A phenylalanine on one of the target's helices is the landmark of this site, a largely hydrophobic surface that extends over neighbouring strands and loops. The target is a cyclase/dehydrase from Micromonosporaceae, possibly a single domain of it, and the binder is a 69-residue helical minibinder. All structures and binding effects here were computed, not measured.

Target sequence: MADSSTQSIIIGASPERVAAVICDFARYPEWTEAVRRTEVIEEYEDGYASQVRFTIDAGVLTDEYVLAYEYAEDLTRVEWHLVAPSKMQRSQRGSYDLVGNPDGTTTVTYTLEVELSVGMLGMFRRKAEKMIMDAALKQLKRRVEDTGAAR

Starting binder: GLTPRERRRKQRRALDHAYAAAFALAMRGPTPAEARRLRALLRRLERAVRANDDDGVSETAERIEALLD

In silico complex, binder last:
């Protein structure tokens, strides 16, 4: 097993509600700090996005890239990979795995592996990936729990 | 002391980690103040590299990495 960075969080909602937020790409700019814009550029026949363009603008750094998405039938796993290198990224792959808990919450496990255009030592790479995942999971949790609308 | 080859390798590693830290902060979503500070530190880092200021590179790279904390 490659030592991909992984991180988990418990979200106070069902897996279906969590998945609905994860898959609603048009709304990512509303709740993710770094994402300025999204564009669904390709869809599967059932309407789920197969490729999404993300525009990141953090003032000092910008990047634009396309992720290709794959979904488990029951949406308990959403995974992606970078379609082509971007300015900042040589490759990226990741996933969310959703496990419903007996108390009605969901354990969300986020796996992320990012190779940047510059080199990184393994320990530092994991630190950087951990920061990214931690922020993403906390933002997802806040969005899901604040809206409460998804049932 | 470090040989010239070892010094260049250490400097390259510090630069790569600083840019990686900058990327991670960007993906997290920095505040405007954090973004301004990061830009200033990146400019300072670039100047230190151009001047062959090994201590300046190391010090500045450490400050950029500390933004991940």
């Amino acid at each position: 097993m490659a030592d991909s960075s992984t991180q988990s969080i418990i979200i106070g909602a069902s897996p279906e509600r969590v998945a609905a937020v994860i898959c609603d790409f048009a709304r990512y700019p509303e709740w993710t700090e770094a994402v300025r814009r999204t564009e669904v550029i390709e869809e599967y026949e059932d309407g789920y996005a197969s490729q999404v363009r993300f525009t990141i603008d953090a003032g000092v750094l910008t990047d634009e890239y396309v992720l290709a998405y794959e979904y488990a039938e029951d949406l308990t796993r959403v995974e992606w990979h970078l379609v082509a290198p971007s300015k900042m990224q040589r490759s990226q792959r990741g996933s969310y795995d959703l496990v419903g808990n007996p108390d009605g919450t969901t354990t969300v496990t986020y796996t992320l592996e990012v190779e940047l255009s510059v080199g990184m030592l393994g320990m530092f790479r994991r630190k950087a990936e951990k920061m990214i995942m931690d922020a993403a999971l906390k933002q997802l949790k806040r969005r899901v729990e604040d809206t409460g609308a998804a049932r | 002391g470090l040989t010239p080859r070892e010094r260049r390798r250490k400097q390259r590693r510090a630069l790569d980690h600083a840019y990686a830290a900058a990327f991670a902060l960007a993906m997290r979503g920095p505040t405007p103040a954090e973004a301004r500070r990061l830009r200033a530190l990146l400019r300072r880092l670039e100047r230190a590299v151009r001047a062959n200021d090994d201590d300046g590179v190391s010090e500045t790279a450490e400050r950029i990495e500390a933004l991940l904390d």

In the starting model, the binder's first helix made most of the contacts, its second touched target V60, and its third reached that phenylalanine, target F124. Each trial changed the binder, starting from the best design so far, and was judged against that design.

Trial 1 made R28→W in the first helix, where the arginine lay against target M131 and A135 and its backbone hydrogen-bonded to target Q139. The variant scored below the start. It could not be placed reliably on the target, so a poor fit of the bulky indole is only a guess.

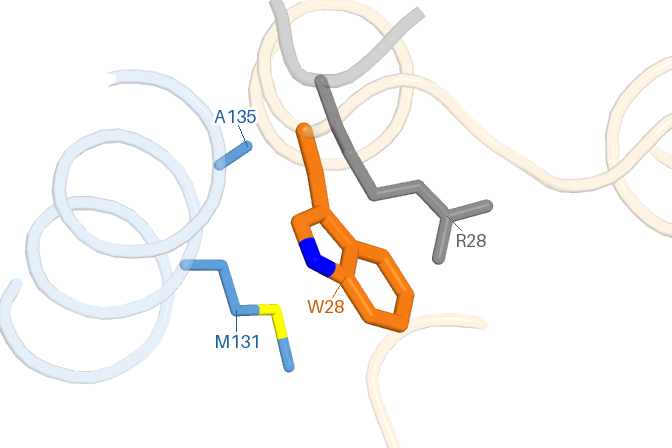
R28→W near target M131 and A135, with the old side chain in gray, the new one in orange and target residues in blue. In every panel, a dashed line is a polar contact in that particular model; the discussion ignores those that don't recur across predictions.

Trial 2 tried A26→I, enlarging a first-helix alanine that touched target L61. The calculation disfavored it and gave no trustworthy binding geometry. Space beside that target loop may have been limited.

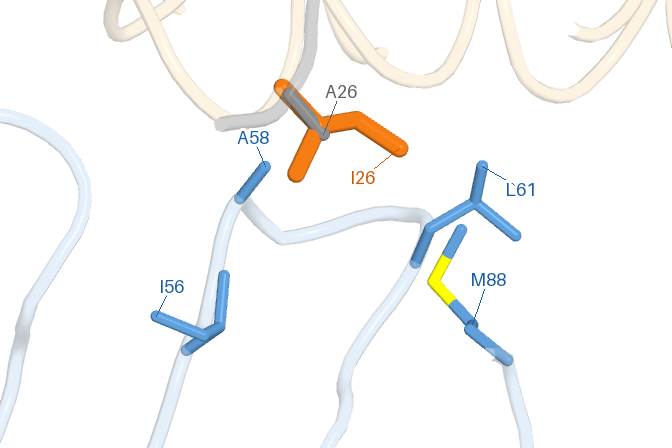
A26→I with target I56, A58, L61 and M88.

In trial 3, A24→G removed a methyl group that rested on target A128 and I132. The modelled interaction got weaker, and the binder's placement was uncertain. Glycine gives up nonpolar surface and tends to destabilize a helix, and either effect could have mattered.

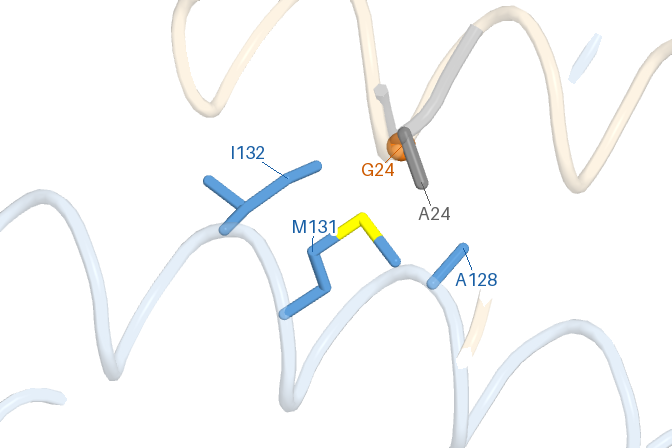
A24→G beside target A128, M131 and I132.

Trial 4 put a shorter, neutral side chain next to target M131 and A135 with R28→Q. This design was less likely to bind, by the model, and yielded no dependable complex. Since tryptophan had also fallen short, arginine's charge or long, flexible stem may have been useful here.

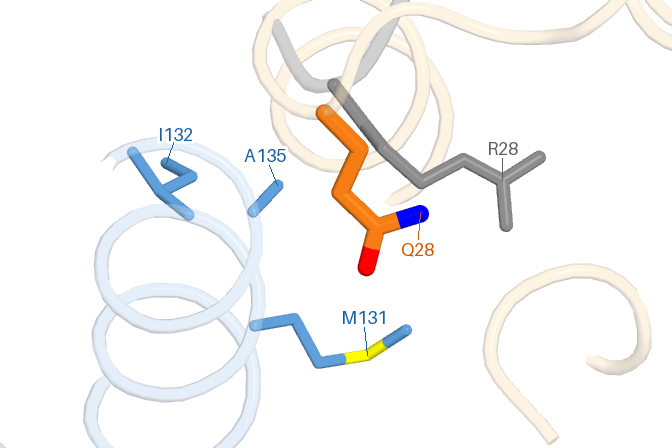
R28→Q with target M131, I132 and A135.

Trial 5 made P30→V in the loop after the first helix, where proline touched target A58. It scored far above the start and became the best design so far. Valine touched the same A58, so the contacts did not explain the size of the gain. Releasing proline's backbone constraint may have let the loop settle better.

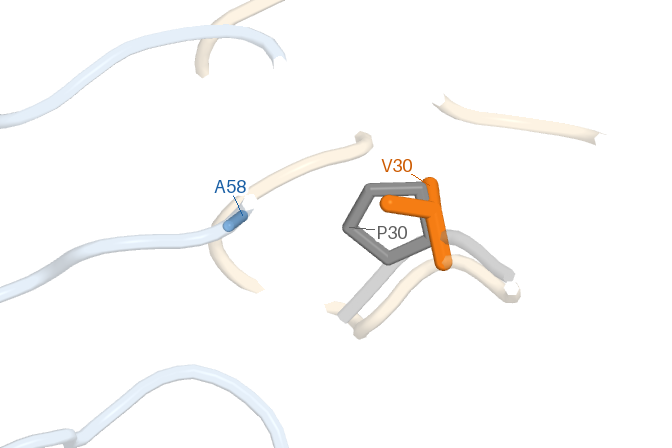
P30→V next to target A58.

With V30 carried forward, trial 6 introduced A26→Y at the alanine facing target L61. The modelled interaction got much weaker, and no reliable arrangement emerged. Together with the isoleucine result, this suggested that position 26 had little room for a large side chain.

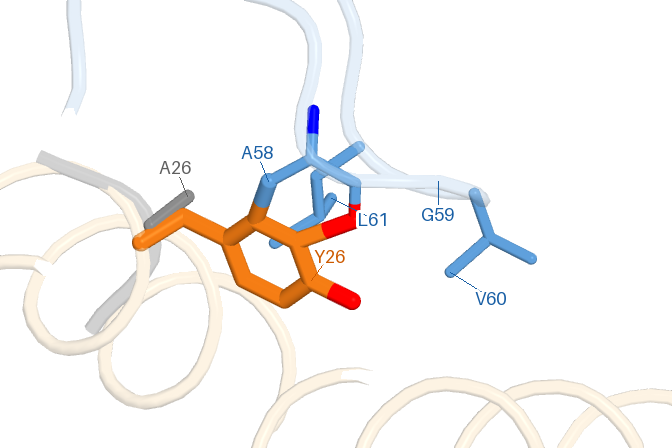
A26→Y alongside target A58, G59, V60 and L61.

Trial 7, D16→E, lengthened a first-helix acid that lay against target V118. It scored below the best design so far. Glutamate reached target V118 and G119, and binder A22 met target L61, but binder H17 lost its hydrogen bond to the backbone of target L121. The extra methylene may have nudged the helix against this loop.

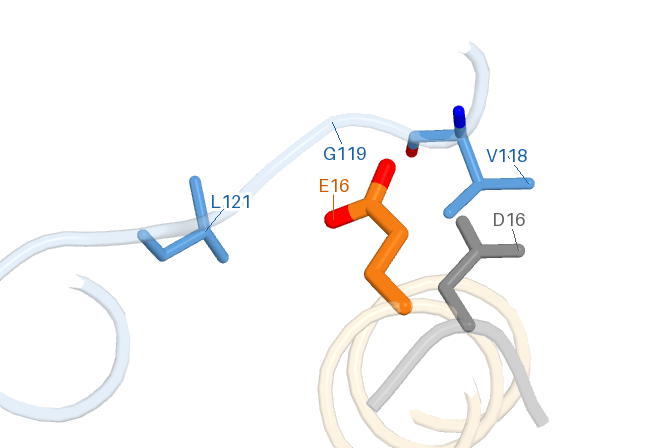
D16→E with target V118, G119 and L121.

Trial 8 tested A21→F at a first-helix alanine that only grazed target F124. The change was disfavored by the calculation. The new ring did lie against F124, and binder A22 reached target L61, but binder R13 and H17 both lost hold of target L121. Accommodating so large a group probably shifted the binder.

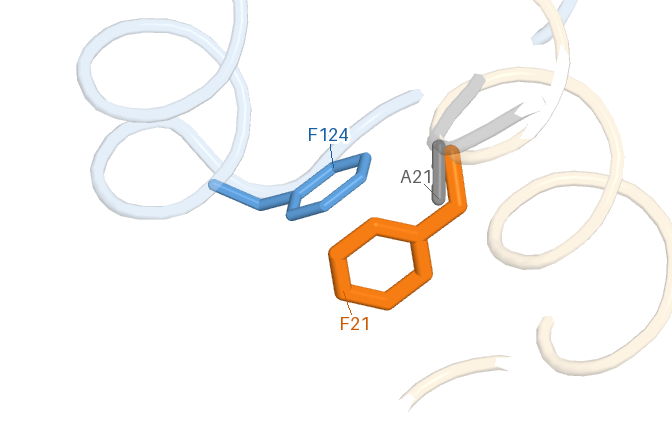
A21→F beside target F124.

In trial 9, L25→D replaced a first-helix leucine that leaned on target M131. The model rated this variant far less likely to bind and could not position it with confidence. A carboxylate is a poor partner for methionine, and aspartate is a weak helix former, so both may have contributed.

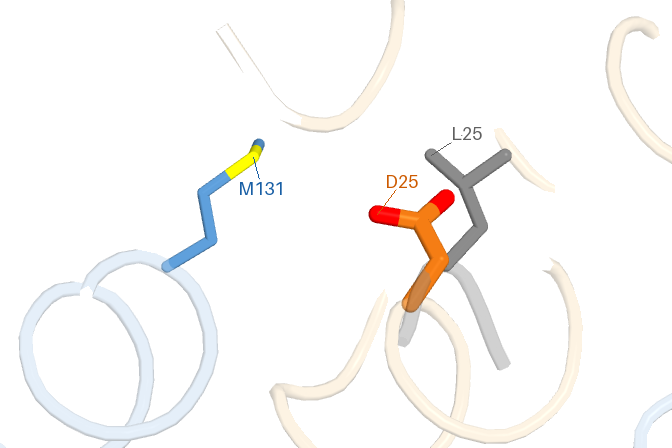
L25→D next to target M131.

Trial 10 made A20→V, at an alanine tucked against target M120 and F124. It scored far below the best design so far. There was no dependable structure to inspect, but a branched side chain plausibly held the helix away from a surface that alanine could approach closely.

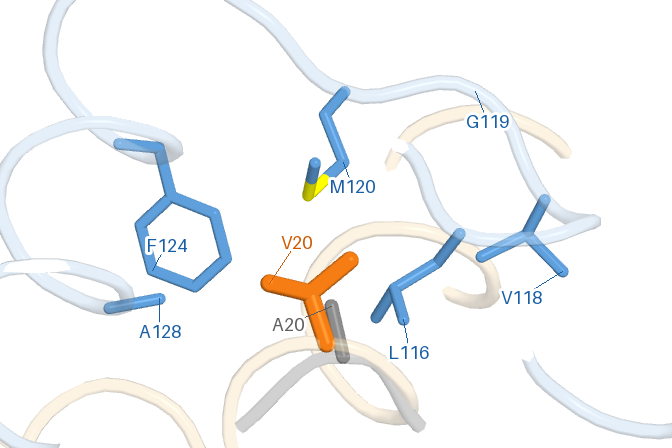
A20→V among target L116, V118, G119, M120, F124 and A128.

Trial 11 was H17→F. The histidine had touched target L121 and F124 and hydrogen-bonded to the L121 backbone. The result was about level, and the change was not kept. Phenylalanine retained only F124, while binder R13, A24 and E65 lost contact with target L121, I132 and F124, respectively. Either the hydrogen bond was worth little, or the more hydrophobic ring made up for the losses.

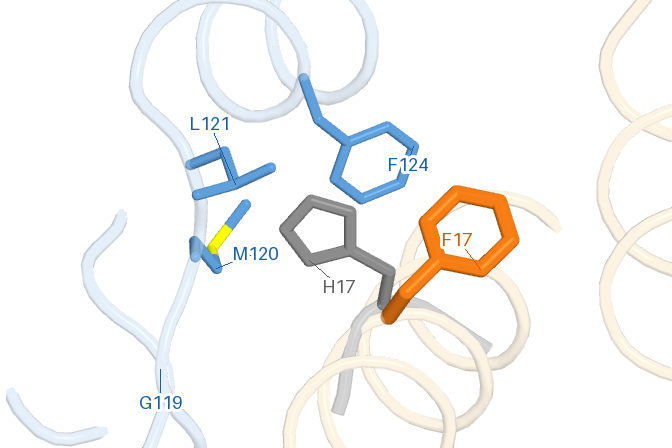
H17→F with target G119, M120, L121 and F124.

Trial 12 combined L25→R + M27→L in the first helix, where the leucine had touched target M131 and the methionine target I56 and I132. The pair was strongly disfavored by the calculation, leaving the binding geometry unresolved. A charge at 25 may have hurt, as suspected for aspartate, or leucine may have lacked methionine's reach at 27. The trial could not separate these effects.

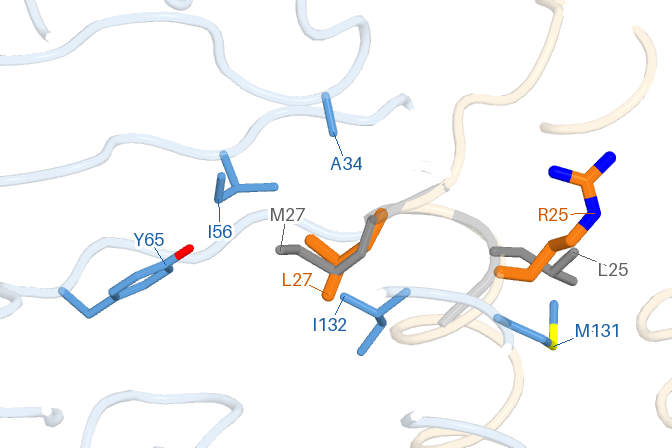
L25→R + M27→L with target A34, I56, Y65, M131 and I132.

Trial 13 paired A24→T + L38→Y. The alanine had sat on target A128 and I132, and the leucine, in the second helix, on target V60. The modelled interaction got stronger, and both changes joined V30 in the best design so far. Threonine touched target A128 and M131, and tyrosine stayed on V60.

Elsewhere, binder Y19 gained target V118 and binder A22 gained target V60 and L61, while binder R13, H17 and L25 parted from target L121, F124 and M131, respectively. The binder seemed to have reseated itself on the hydrophobic loops, though neither change could be credited alone.

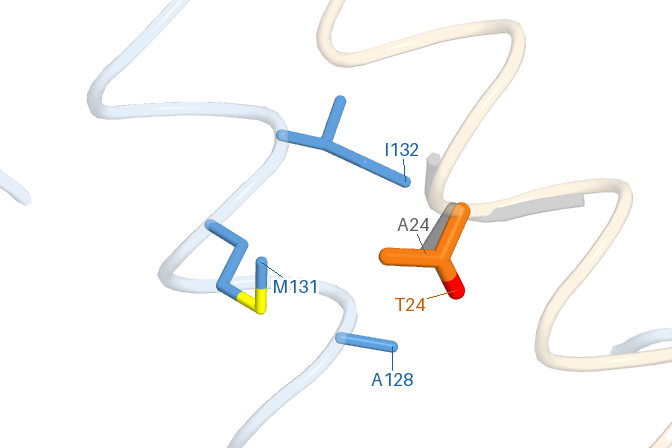
A24→T beside target A128, M131 and I132.

Trial 14 applied D16→L + A21→S. By then the aspartate touched target V118 and G119 and hydrogen-bonded to the G119 backbone, while the alanine just brushed target F124. The combination scored below the best design so far. Leucine kept only V118, and serine still hardly reached F124. Losing a polar group by the loop, or adding one by the aromatic ring, could have been responsible.

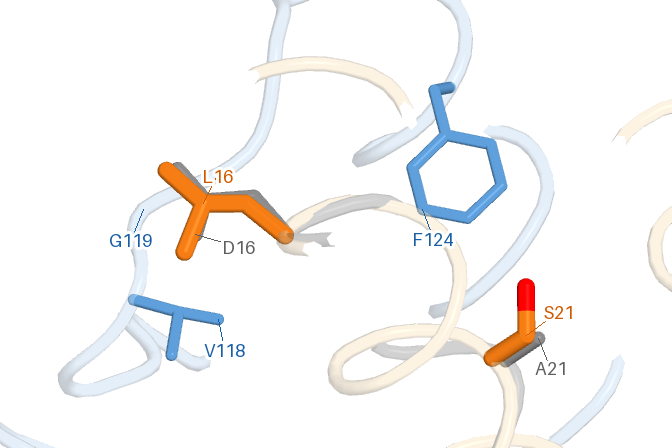
D16→L + A21→S with target V118, G119 and F124.

Trial 15 returned to A26→I, at the alanine on target L61, now with V30, T24 and Y38 in the binder. By the model, the variant was less likely to bind. This time its contacts could be read: isoleucine touched target I56, A58, V60 and L61, and binder H17, F23 and R28 gained contacts too. However, binder D16 lost target G119, hydrogen bond included, and H17 no longer rested on target L121. Bulk here may have tilted the helix, so that added local contact did not mean a better overall fit.

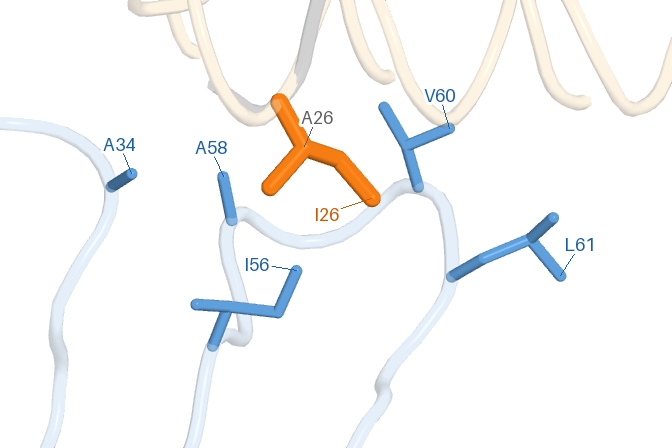
A26→I among target A34, I56, A58, V60 and L61.

In trial 16, D16→N removed the charge but kept the shape of the residue facing target V118 and G119. The modelled interaction was essentially unchanged, and aspartate stayed. Asparagine touched only V118, which suggested that neither the charge nor the hydrogen bond to G119 was essential. A short polar side chain seemed to be enough.

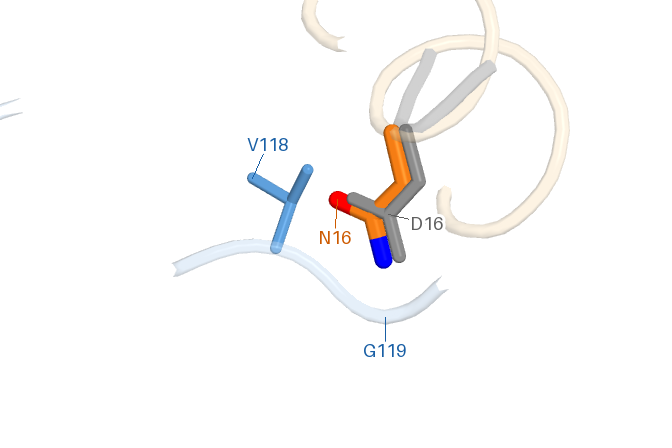
D16→N next to target V118 and G119.

Trial 17 tried A21→V at the alanine on the fringe of target F124. The calculation favored it, making this the best design so far. Valine made proper contact with F124, and binder H17 regained that ring, while binder D16, H17 and M27 lost packing against target G119, L121 and A34, respectively. Valine was probably large enough to close the gap without the crowding suspected for phenylalanine, although that was tested in an earlier design.

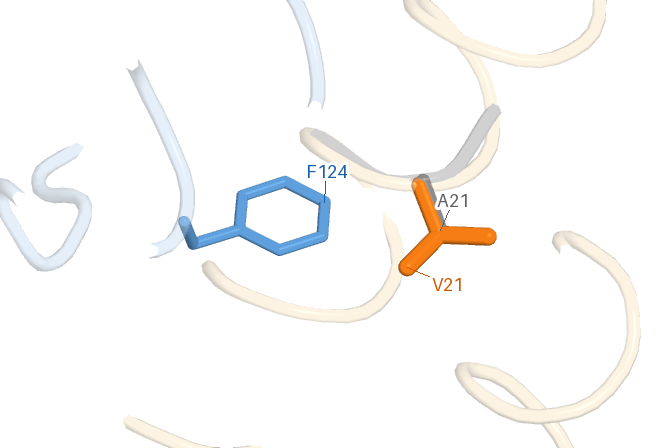
A21→V beside target F124.

Trial 18 made F23→E, replacing a first-helix ring nestled among target L61, M88, Q89, V114, L116 and I132. The variant scored far below the best design so far. Glutamate kept L61, M88 and L116 and hydrogen-bonded to target S117, while binder T24 and M27 changed partners, M27 leaving target I56. The hydrogen bond probably could not repay the cost of putting a charge into a mostly nonpolar pocket and removing the ring that filled it.

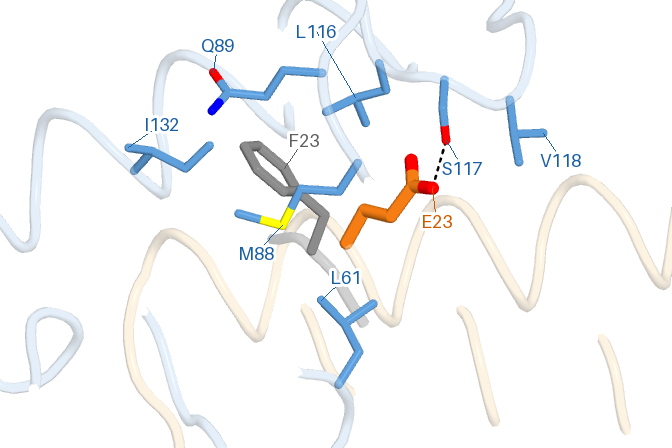
F23→E with target L61, M88, Q89, L116, S117, V118 and I132.

The best design overall came from trial 17. It carried A21→V + A24→T + P30→V + L38→Y, scored far above the start, and had a confidently predicted interface.

Final binder: GLTPRERRRKQRRALDHAYAVAFTLAMRGVTPAEARRYRALLRRLERAVRANDDDGVSETAERIEALLD

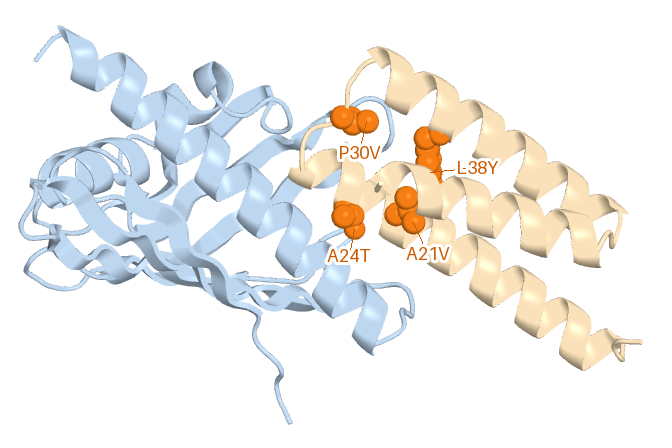
The whole final complex, with the target in pale blue, the binder in pale orange and the side chains that differ from the start as orange spheres.

For this target, the predictions favored a first helix with a closely fitted hydrophobic face. Binder F23 filled the pocket around target L61, M88 and L116, and binder M27 reached target I56 and I132. Target F124 was surrounded by binder H17, A20, V21, E65 and L68, with a medium-sized nonpolar residue preferred at 21. At the edges, binder V30 and Y38 covered target V60, and binder E65 and D69 formed salt bridges with target K127, though these acids were never varied. Valine was strongly favored over proline at 30, whereas T24 and Y38 were supported only as a pair.

The calculations also favored keeping alanine at binder positions 20 and 26, leucine at 25 and arginine at 28. Position 16 accepted aspartate or asparagine, and 17 accepted histidine or phenylalanine. The things to avoid, by the model, were extra bulk at 20 or 26, a large ring at 21, a longer acid at 16, glycine at 24, and an acidic side chain at 23 or 25.